The target is the chi subunit of DNA polymerase III from Umboniibacter, or possibly one domain of it. Its binding site combines helical surfaces, an adjoining loop and several strand residues, and the binder is a 65-residue minibinder.

Target sequence: MTAVDFYKINDSDPASLSFCALRLACKSWRAGHNTYVHCASEEQAKALLSQLNTLSPHSLVPGYVGPYQAQSTAIAFGFDESHAPVAAAEIMIQVSSNLSKCFSRFARLLELTNTNEEYASAKREAWKFYKSRGYPLRYHEI

Starting binder: MSEFEKFLELVRKAKREGKIKVDEKNKKLALEIVLILRGDKFNSIDDDDDYSEENKKAIMEVFDE

This is the structural model for those sequences.
């Protein structure tokens, strides 16, 4: 059963989501997990990969945009539901404010929230959804 | 040489080899990623770093070299 972790960012700037997503993805990758980042758009996925490559242009932390590849250890940045793994997988990072149908295929779902009211409101609704369905929930402030 | 000093040399090497490109806009993210990539401190997503502010400052100074 998917374990759900919420990470609260005490910042309302939209860039705070990018920073947190990349930090968590790098932690997940360093711990040896295959990592899927679900983005709200192609533009967001490309921006996240570009930021990662600026910091690690050769081999420190590899990433790609597009459909999840189970044989790859690089961080996947998807932006469409069809990009998600079709089989059991390890780590999903949800950057989008939408609920994704694919989350239940992952051992852990990492949800982000910040202090932007509209985004935070959507994430409170996501919390209620996971709680009502009996998923294990944990809450972290970062 | 201390473990932290060995780590600083790895950061310097990565910067010289173009594996890390740091500017004013990405310094905080770069610091966090470099700390994560050390590896000794991150066995899971839930691990916290325990670097002192002094050690974080030392890494930031390497970025500015």

Residues below belong to the binder unless assigned to the target. Initially, the binder's second helix lies against target Phe19, Leu22, Cys26 and Leu55, the preceding loop meets target Pro57 and His58, and the following loop reaches target Lys27 and Arg108. All structures and binding effects are presumably sensible estimates from structure prediction; none is measured. Each mutant is compared with the baseline, the best design so far.

## Mutant 1: position 21

The substitution p.Lys21Met replaces a loop lysine resting on target Pro57. It is predicted to stabilize the complex and becomes the baseline. Met21 keeps that contact and adds a backbone-to-backbone hydrogen bond with target Leu55. Any side chain could accompany such a bond, so the benefit may lie in how the loop settles.

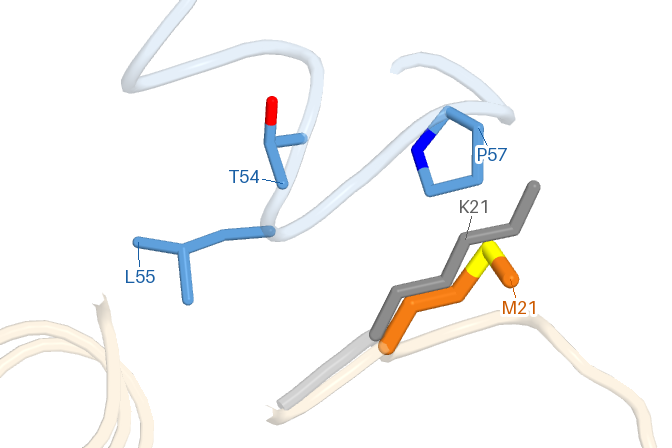
The p.Lys21Met substitution beside target Thr54, Leu55 and Pro57, with the old side chain gray, the new one orange and target residues blue. Each close-up shows one of several predicted models, with close polar atoms joined by dashes; the discussion ignores those that don't recur across predictions.

## Mutant 2: position 37

Leu37, in the second helix, contacts target Leu60 and Val61. Lengthening it with p.Leu37Met is predicted to destabilize the complex. Methionine keeps target Val61 but trades Leu60 for Cys26, Leu55 and Ser56, while Met21 loses its hydrogen bond. A compact, branched side chain may fit better.

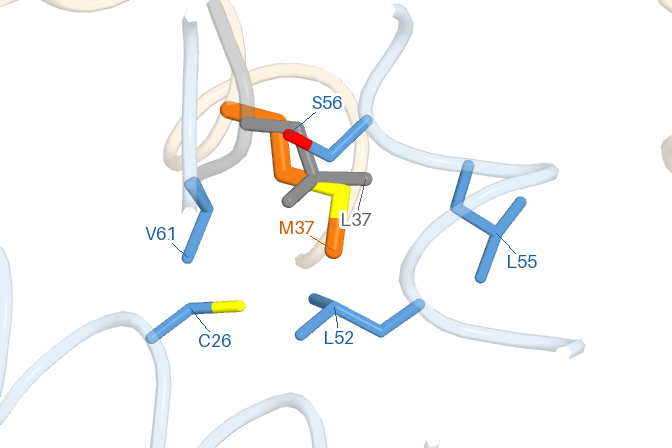
The p.Leu37Met substitution near target Cys26, Leu55, Ser56 and Val61, with the old binder superposed on the new pose.

## Mutant 3: positions 38 and 41

In p.Arg38Gln/p.Lys41Asn, two basic residues without lasting target contacts become neutral. Predicted stability is essentially unchanged, and the baseline stays. Neither amide engages the target, which probably explains the indifference.

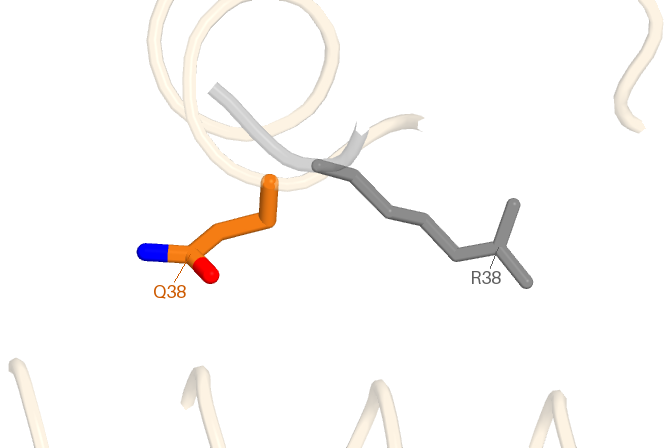
The p.Arg38Gln substitution, with no target residue near enough to show.

## Mutant 4: positions 21 and 30

The pair p.Met21Leu/p.Ala30Val alters the methionine on target Pro57 and a helical alanine grazing target Leu55. Together they are predicted to destabilize the complex. Val30 now packs against target Leu55, but Leu21 loses both the proline contact and the backbone bond. Either substitution could be responsible.

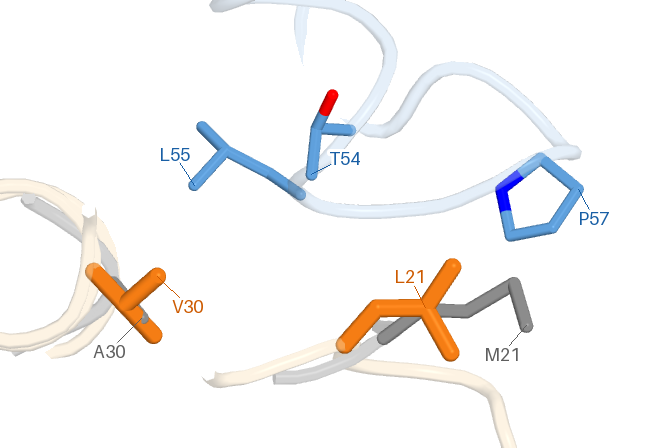
The p.Met21Leu/p.Ala30Val substitutions near target Thr54, Leu55 and Pro57.

## Mutant 5: positions 14, 21 and 36

Next comes p.Ala14Leu/p.Met21Lys/p.Ile36Leu. Ala14, in the first helix, has no persistent target contact, Met21 meets target Leu55 and Pro57, and Ile36 lies against target Cys26, Lys27 and Arg30. The prediction is a less stable complex. Leu14 finds no partner, Lys21 only brushes the target, and Leu36 loses target Lys27. Their separate effects cannot be resolved.

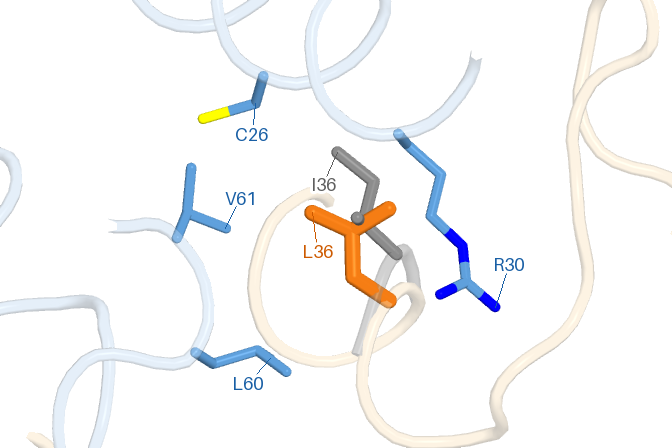
The p.Ile36Leu substitution near target Cys26 and Arg30, with the old binder superposed on the new pose.

## Mutant 6: position 20

The loop residue Ile20 only skims target Leu55. Its replacement, p.Ile20Met, is predicted to stabilize the complex and is carried forward. Met20 packs against target Leu55 and Pro57, probably because its longer, flexible chain reaches this nonpolar surface. Although Met21 loses its bond to target Leu55, the first helix joins the interface: Leu10 meets target His58, and Ala14 meets target Pro57 and His58.

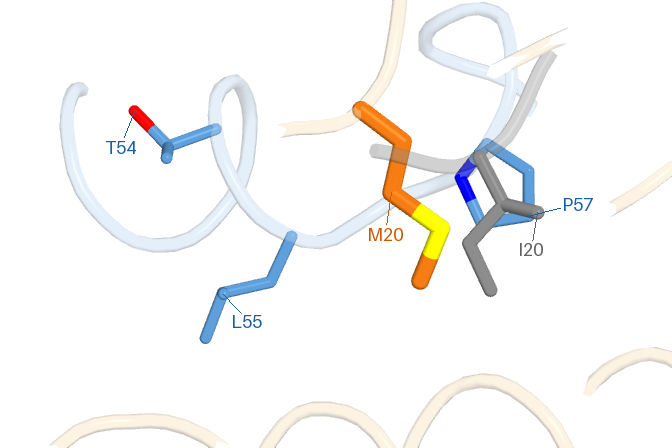
The p.Ile20Met substitution beside target Thr54, Leu55 and Pro57.

## Mutant 7: positions 19, 28 and 29

In p.Lys19Leu/p.Lys28His/p.Leu29Asn, the outgoing Lys19 shares a backbone hydrogen bond with target His58, Lys28 grazes target Phe19, and Leu29 contacts target Phe19, Leu22 and Leu55. This combination is predicted to destabilize the complex. Leu19 moves from target His58 to Pro57, His28 makes no lasting contact, and Asn29 loses target Leu22. Placing a polar amide on a hydrophobic patch is one plausible cost.

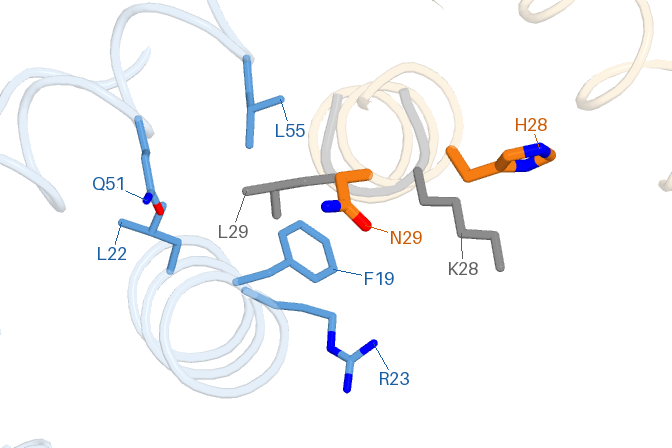
The p.Lys28His and p.Leu29Asn substitutions near target Phe19, Leu22 and Leu55.

## Mutant 8: position 37

Leu37 now touches target Trp29, Pro57, Leu60 and Val61, and p.Leu37Phe makes it aromatic. The complex is predicted to be strongly destabilized. Phe37 retains only target Trp29 and Val61, while Ala14 and Lys19 lose target His58. The rigid ring seems too bulky to let the neighboring contacts form.

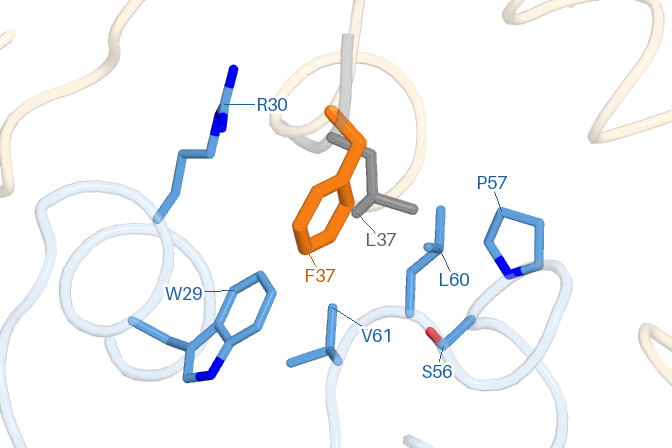
The p.Leu37Phe substitution among target Trp29, Pro57, Leu60 and Val61.

## Mutant 9: position 44

The substitution p.Ser44Asp puts a charge on a loop serine that just reaches target Ala31. It is predicted to destabilize the complex greatly. Asp44 forms a salt bridge with target Arg108, but the binder shifts, and Ala14 and Lys19 lose their hold around target Pro57 and His58. The new ion pair apparently cannot repay those losses.

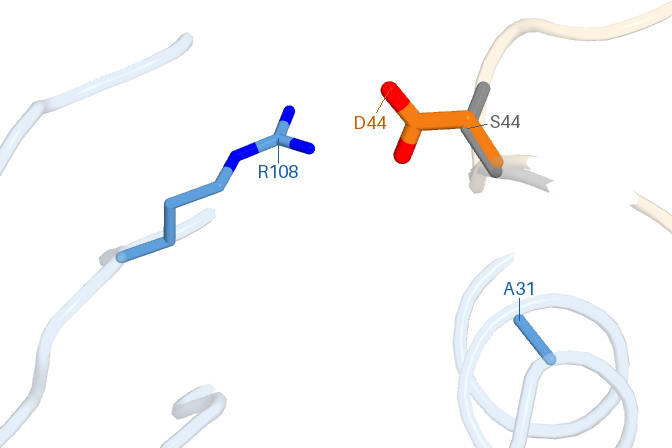
The p.Ser44Asp substitution near target Ala31 and Arg108.

## Mutant 10: positions 37 and 41

With p.Leu37Ile/p.Lys41Asn, the leucine against target Trp29, Pro57, Leu60 and Val61 changes shape, and a noncontacting lysine becomes neutral. The pair is predicted to stabilize the complex, and both enter the baseline. Ile37 gives up target Trp29, keeps the others and gains a backbone-mediated hydrogen bond with target Arg30; Ala14 gains one with target His58. Since Asn41 touches nothing, isoleucine's compact shape is the likelier cause, though it is not tested alone.

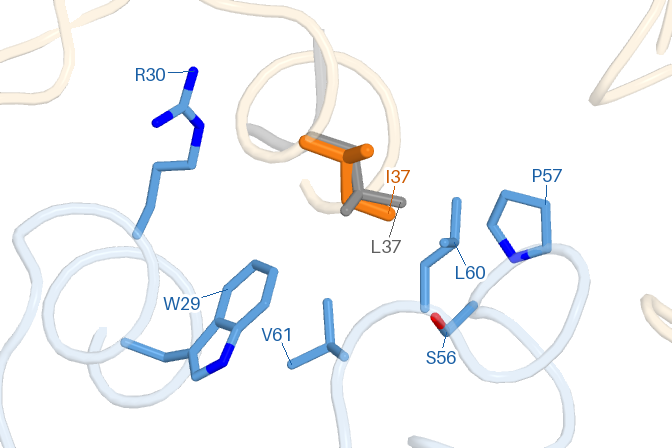
The p.Leu37Ile substitution among target Arg30, Pro57, Leu60 and Val61.

## Mutant 11: positions 21, 29 and 37

The triple p.Met21Lys/p.Leu29Gln/p.Ile37Leu changes Met21, backbone-bonded to target Thr54; Leu29, on target Phe19, Leu22 and Leu55; and Ile37, on target Pro57, Leu60 and Val61. Destabilization is predicted. Lys21 preserves the bond, but Gln29 loses target Leu22, and Leu37 loses target Pro57 and Leu60. Poorer nonpolar packing at either helical position could account for this.

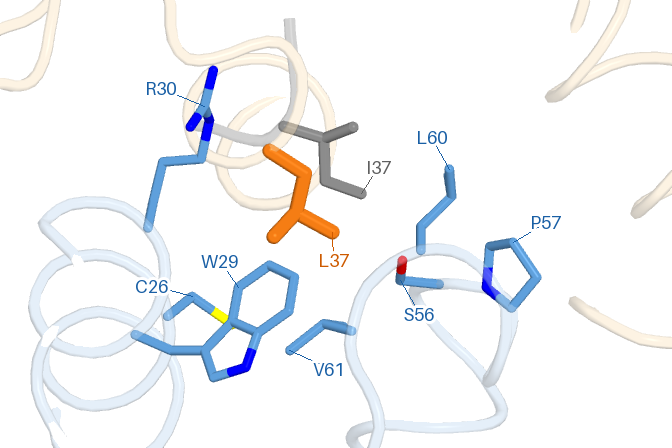
The p.Ile37Leu substitution near target Trp29, Pro57, Leu60 and Val61.

## Mutant 12: positions 11 and 32

Val11 lightly touches target Pro57, while Glu32 lies on target Phe19 and pairs with target Arg23. The double substitution p.Val11Phe/p.Glu32Asp is predicted to destabilize the complex severely. Phe11 packs on the proline, but Leu10 and Ala14 lose hydrogen bonds with target His58. Asp32 keeps the salt bridge without reaching target Phe19. Crowding at the first helix, the shorter acid, or both may be responsible.

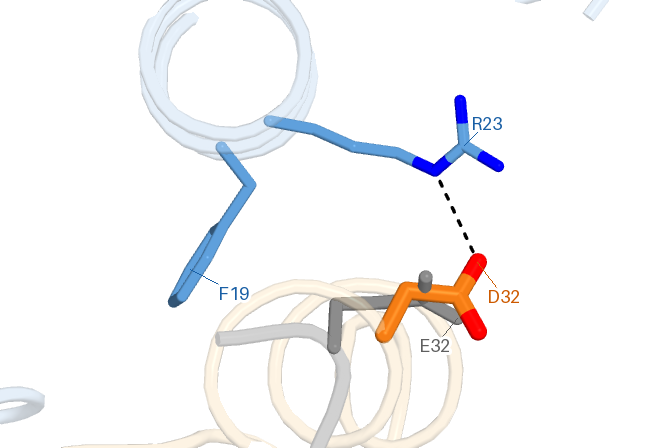
The p.Glu32Asp substitution beside target Phe19 and Arg23.

## Mutant 13: position 14

Ala14 sits against target Pro57 and His58. Enlarging it through p.Ala14Leu is predicted to destabilize the complex. Leu14 contacts target Leu60 instead, and Leu10 also loses target Pro57 and His58. A small side chain probably lets the first helix approach this loop closely.

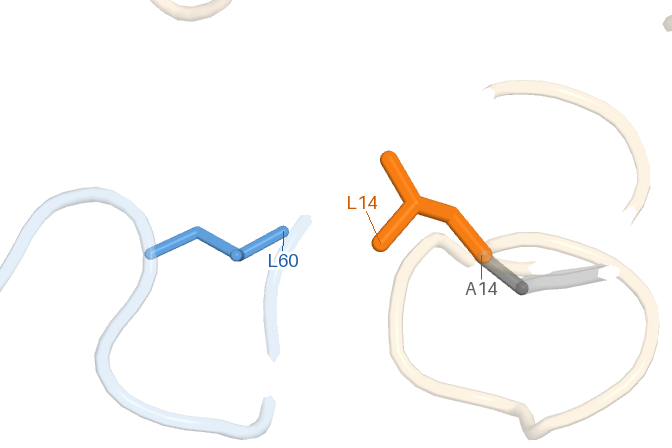
The p.Ala14Leu substitution beside target Leu60, with the old binder superposed on the new pose.

## Mutant 14: position 38

The substitution p.Arg38Val removes an arginine in marginal contact with target Arg30. Predicted stability hardly moves, and valine is not adopted. Val38 has no regular target partner, suggesting a tolerant position, although Asp48 loses its salt bridges with target Arg23 and Lys27.

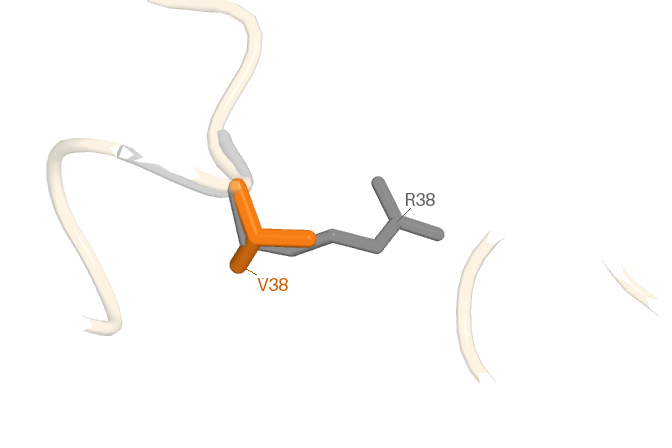
The p.Arg38Val substitution, with no target residue within drawing distance.

## Mutant 15: position 13

Lys13 brushes target His58, and p.Lys13Arg preserves its charge. The predicted effect is neutral, so the baseline stands. Arg13 makes the same glancing contact, as might be expected of a similar side chain at the rim.

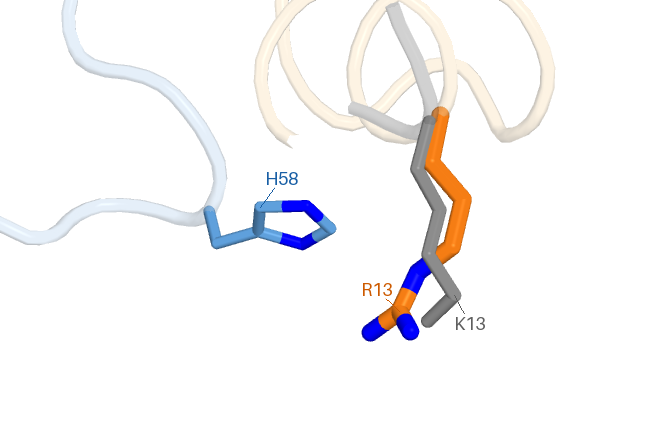
The p.Lys13Arg substitution beside target His58.

## Mutant 16: position 29

Here p.Leu29Gln alone replaces the leucine on target Phe19, Leu22 and Leu55. It is predicted to destabilize the complex. Gln29 loses target Leu22, as both amides did in the earlier combinations, and Leu10 slips off target Pro57 and His58. This isolated substitution supports a preference for a hydrophobic side chain.

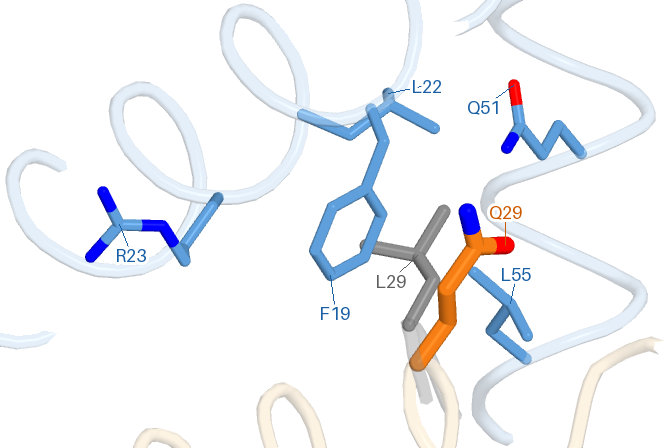
The p.Leu29Gln substitution near target Phe19, Leu22 and Leu55.

## Mutant 17: position 14

In p.Ala14Arg, the alanine against target Pro57 and His58 becomes long and charged. A large destabilization is predicted. Arg14 keeps both neighbors and hydrogen-bonds to the backbone of target Pro57, but Leu10 loses target Pro57, Leu60 and its bond with His58. As with leucine, added bulk appears to unseat the first helix.

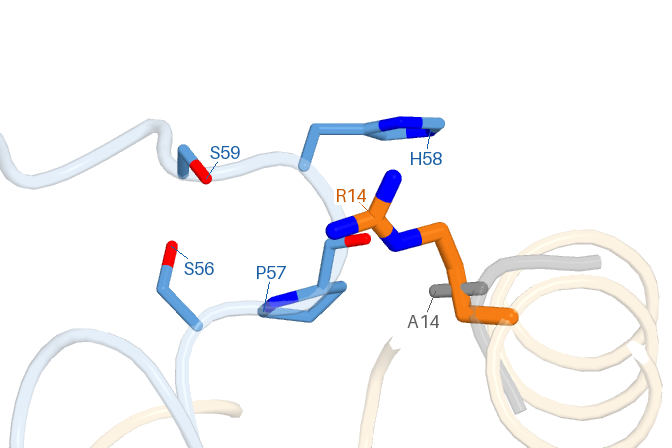
The p.Ala14Arg substitution beside target Pro57 and His58.

## Mutant 18: positions 10, 21 and 38

The combination p.Leu10Phe/p.Met21Lys/p.Arg38Gln changes Leu10, on target Pro57, His58 and Leu60; Met21, backbone-bonded to target Thr54; and Arg38, grazing target Arg30. It is predicted to stabilize the complex and becomes the baseline. Phe10 keeps leucine's packing partners, Lys21 keeps the bond, and Gln38 makes no contact, while the hydrogen bonds at positions 10, 14 and 37 disappear. The ring may cover the target loop more fully, but the contacts do not explain the gain, and no substitution is isolated.

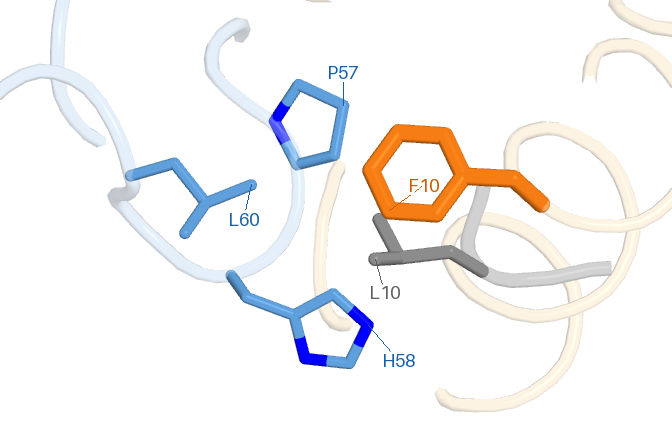
The p.Leu10Phe substitution against target Pro57, His58 and Leu60.

## The resulting design

Mutant 18 is the best overall, predicted to form a far more stable complex than the starting binder, with a confidently modelled interface. It carries p.Leu10Phe/p.Ile20Met/p.Leu37Ile/p.Arg38Gln/p.Lys41Asn, with position 21 restored to lysine.

Final binder: MSEFEKFLEFVRKAKREGKMKVDEKNKKLALEIVLIIQGDNFNSIDDDDDYSEENKKAIMEVFDE

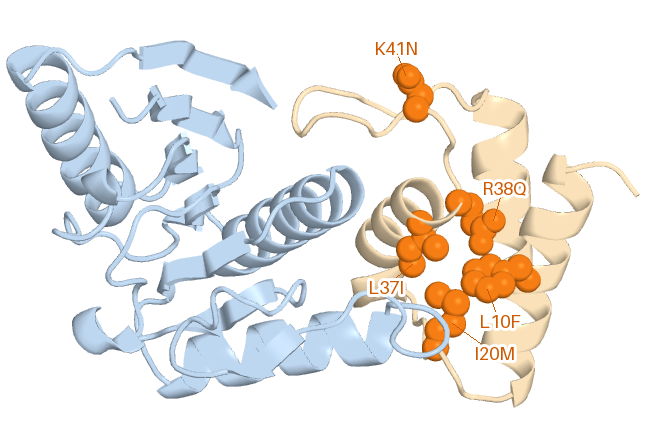
The final complex, with the target pale blue, the binder pale orange and side chains differing from the start as orange spheres.

The predictions favor close nonpolar packing around target Leu55, Pro57, His58, Leu60 and Val61. This comes from a large hydrophobic residue at binder position 10, a small alanine at 14, a flexible methionine at 20 and a compact, branched residue at 37. Position 29 suits leucine, which reaches target Leu22 between Phe19 and Leu55. Position 21 ultimately contributes through its backbone, while 13, 38 and 41 appear tolerant.

The modelled interface also rests on Ile33, Ile36, Phe42 and Ile45, and on salt bridges from Glu32, Asp46 and Asp48 to target Arg23, Lys27 and Arg108, though none of these is varied alone. The predictions argue against bulk at 14, methionine or phenylalanine at 37, polar amides at 29 and aspartate at 44. Above all, they disfavor gaining a local contact at the cost of the binder's seating on target Pro57 and His58.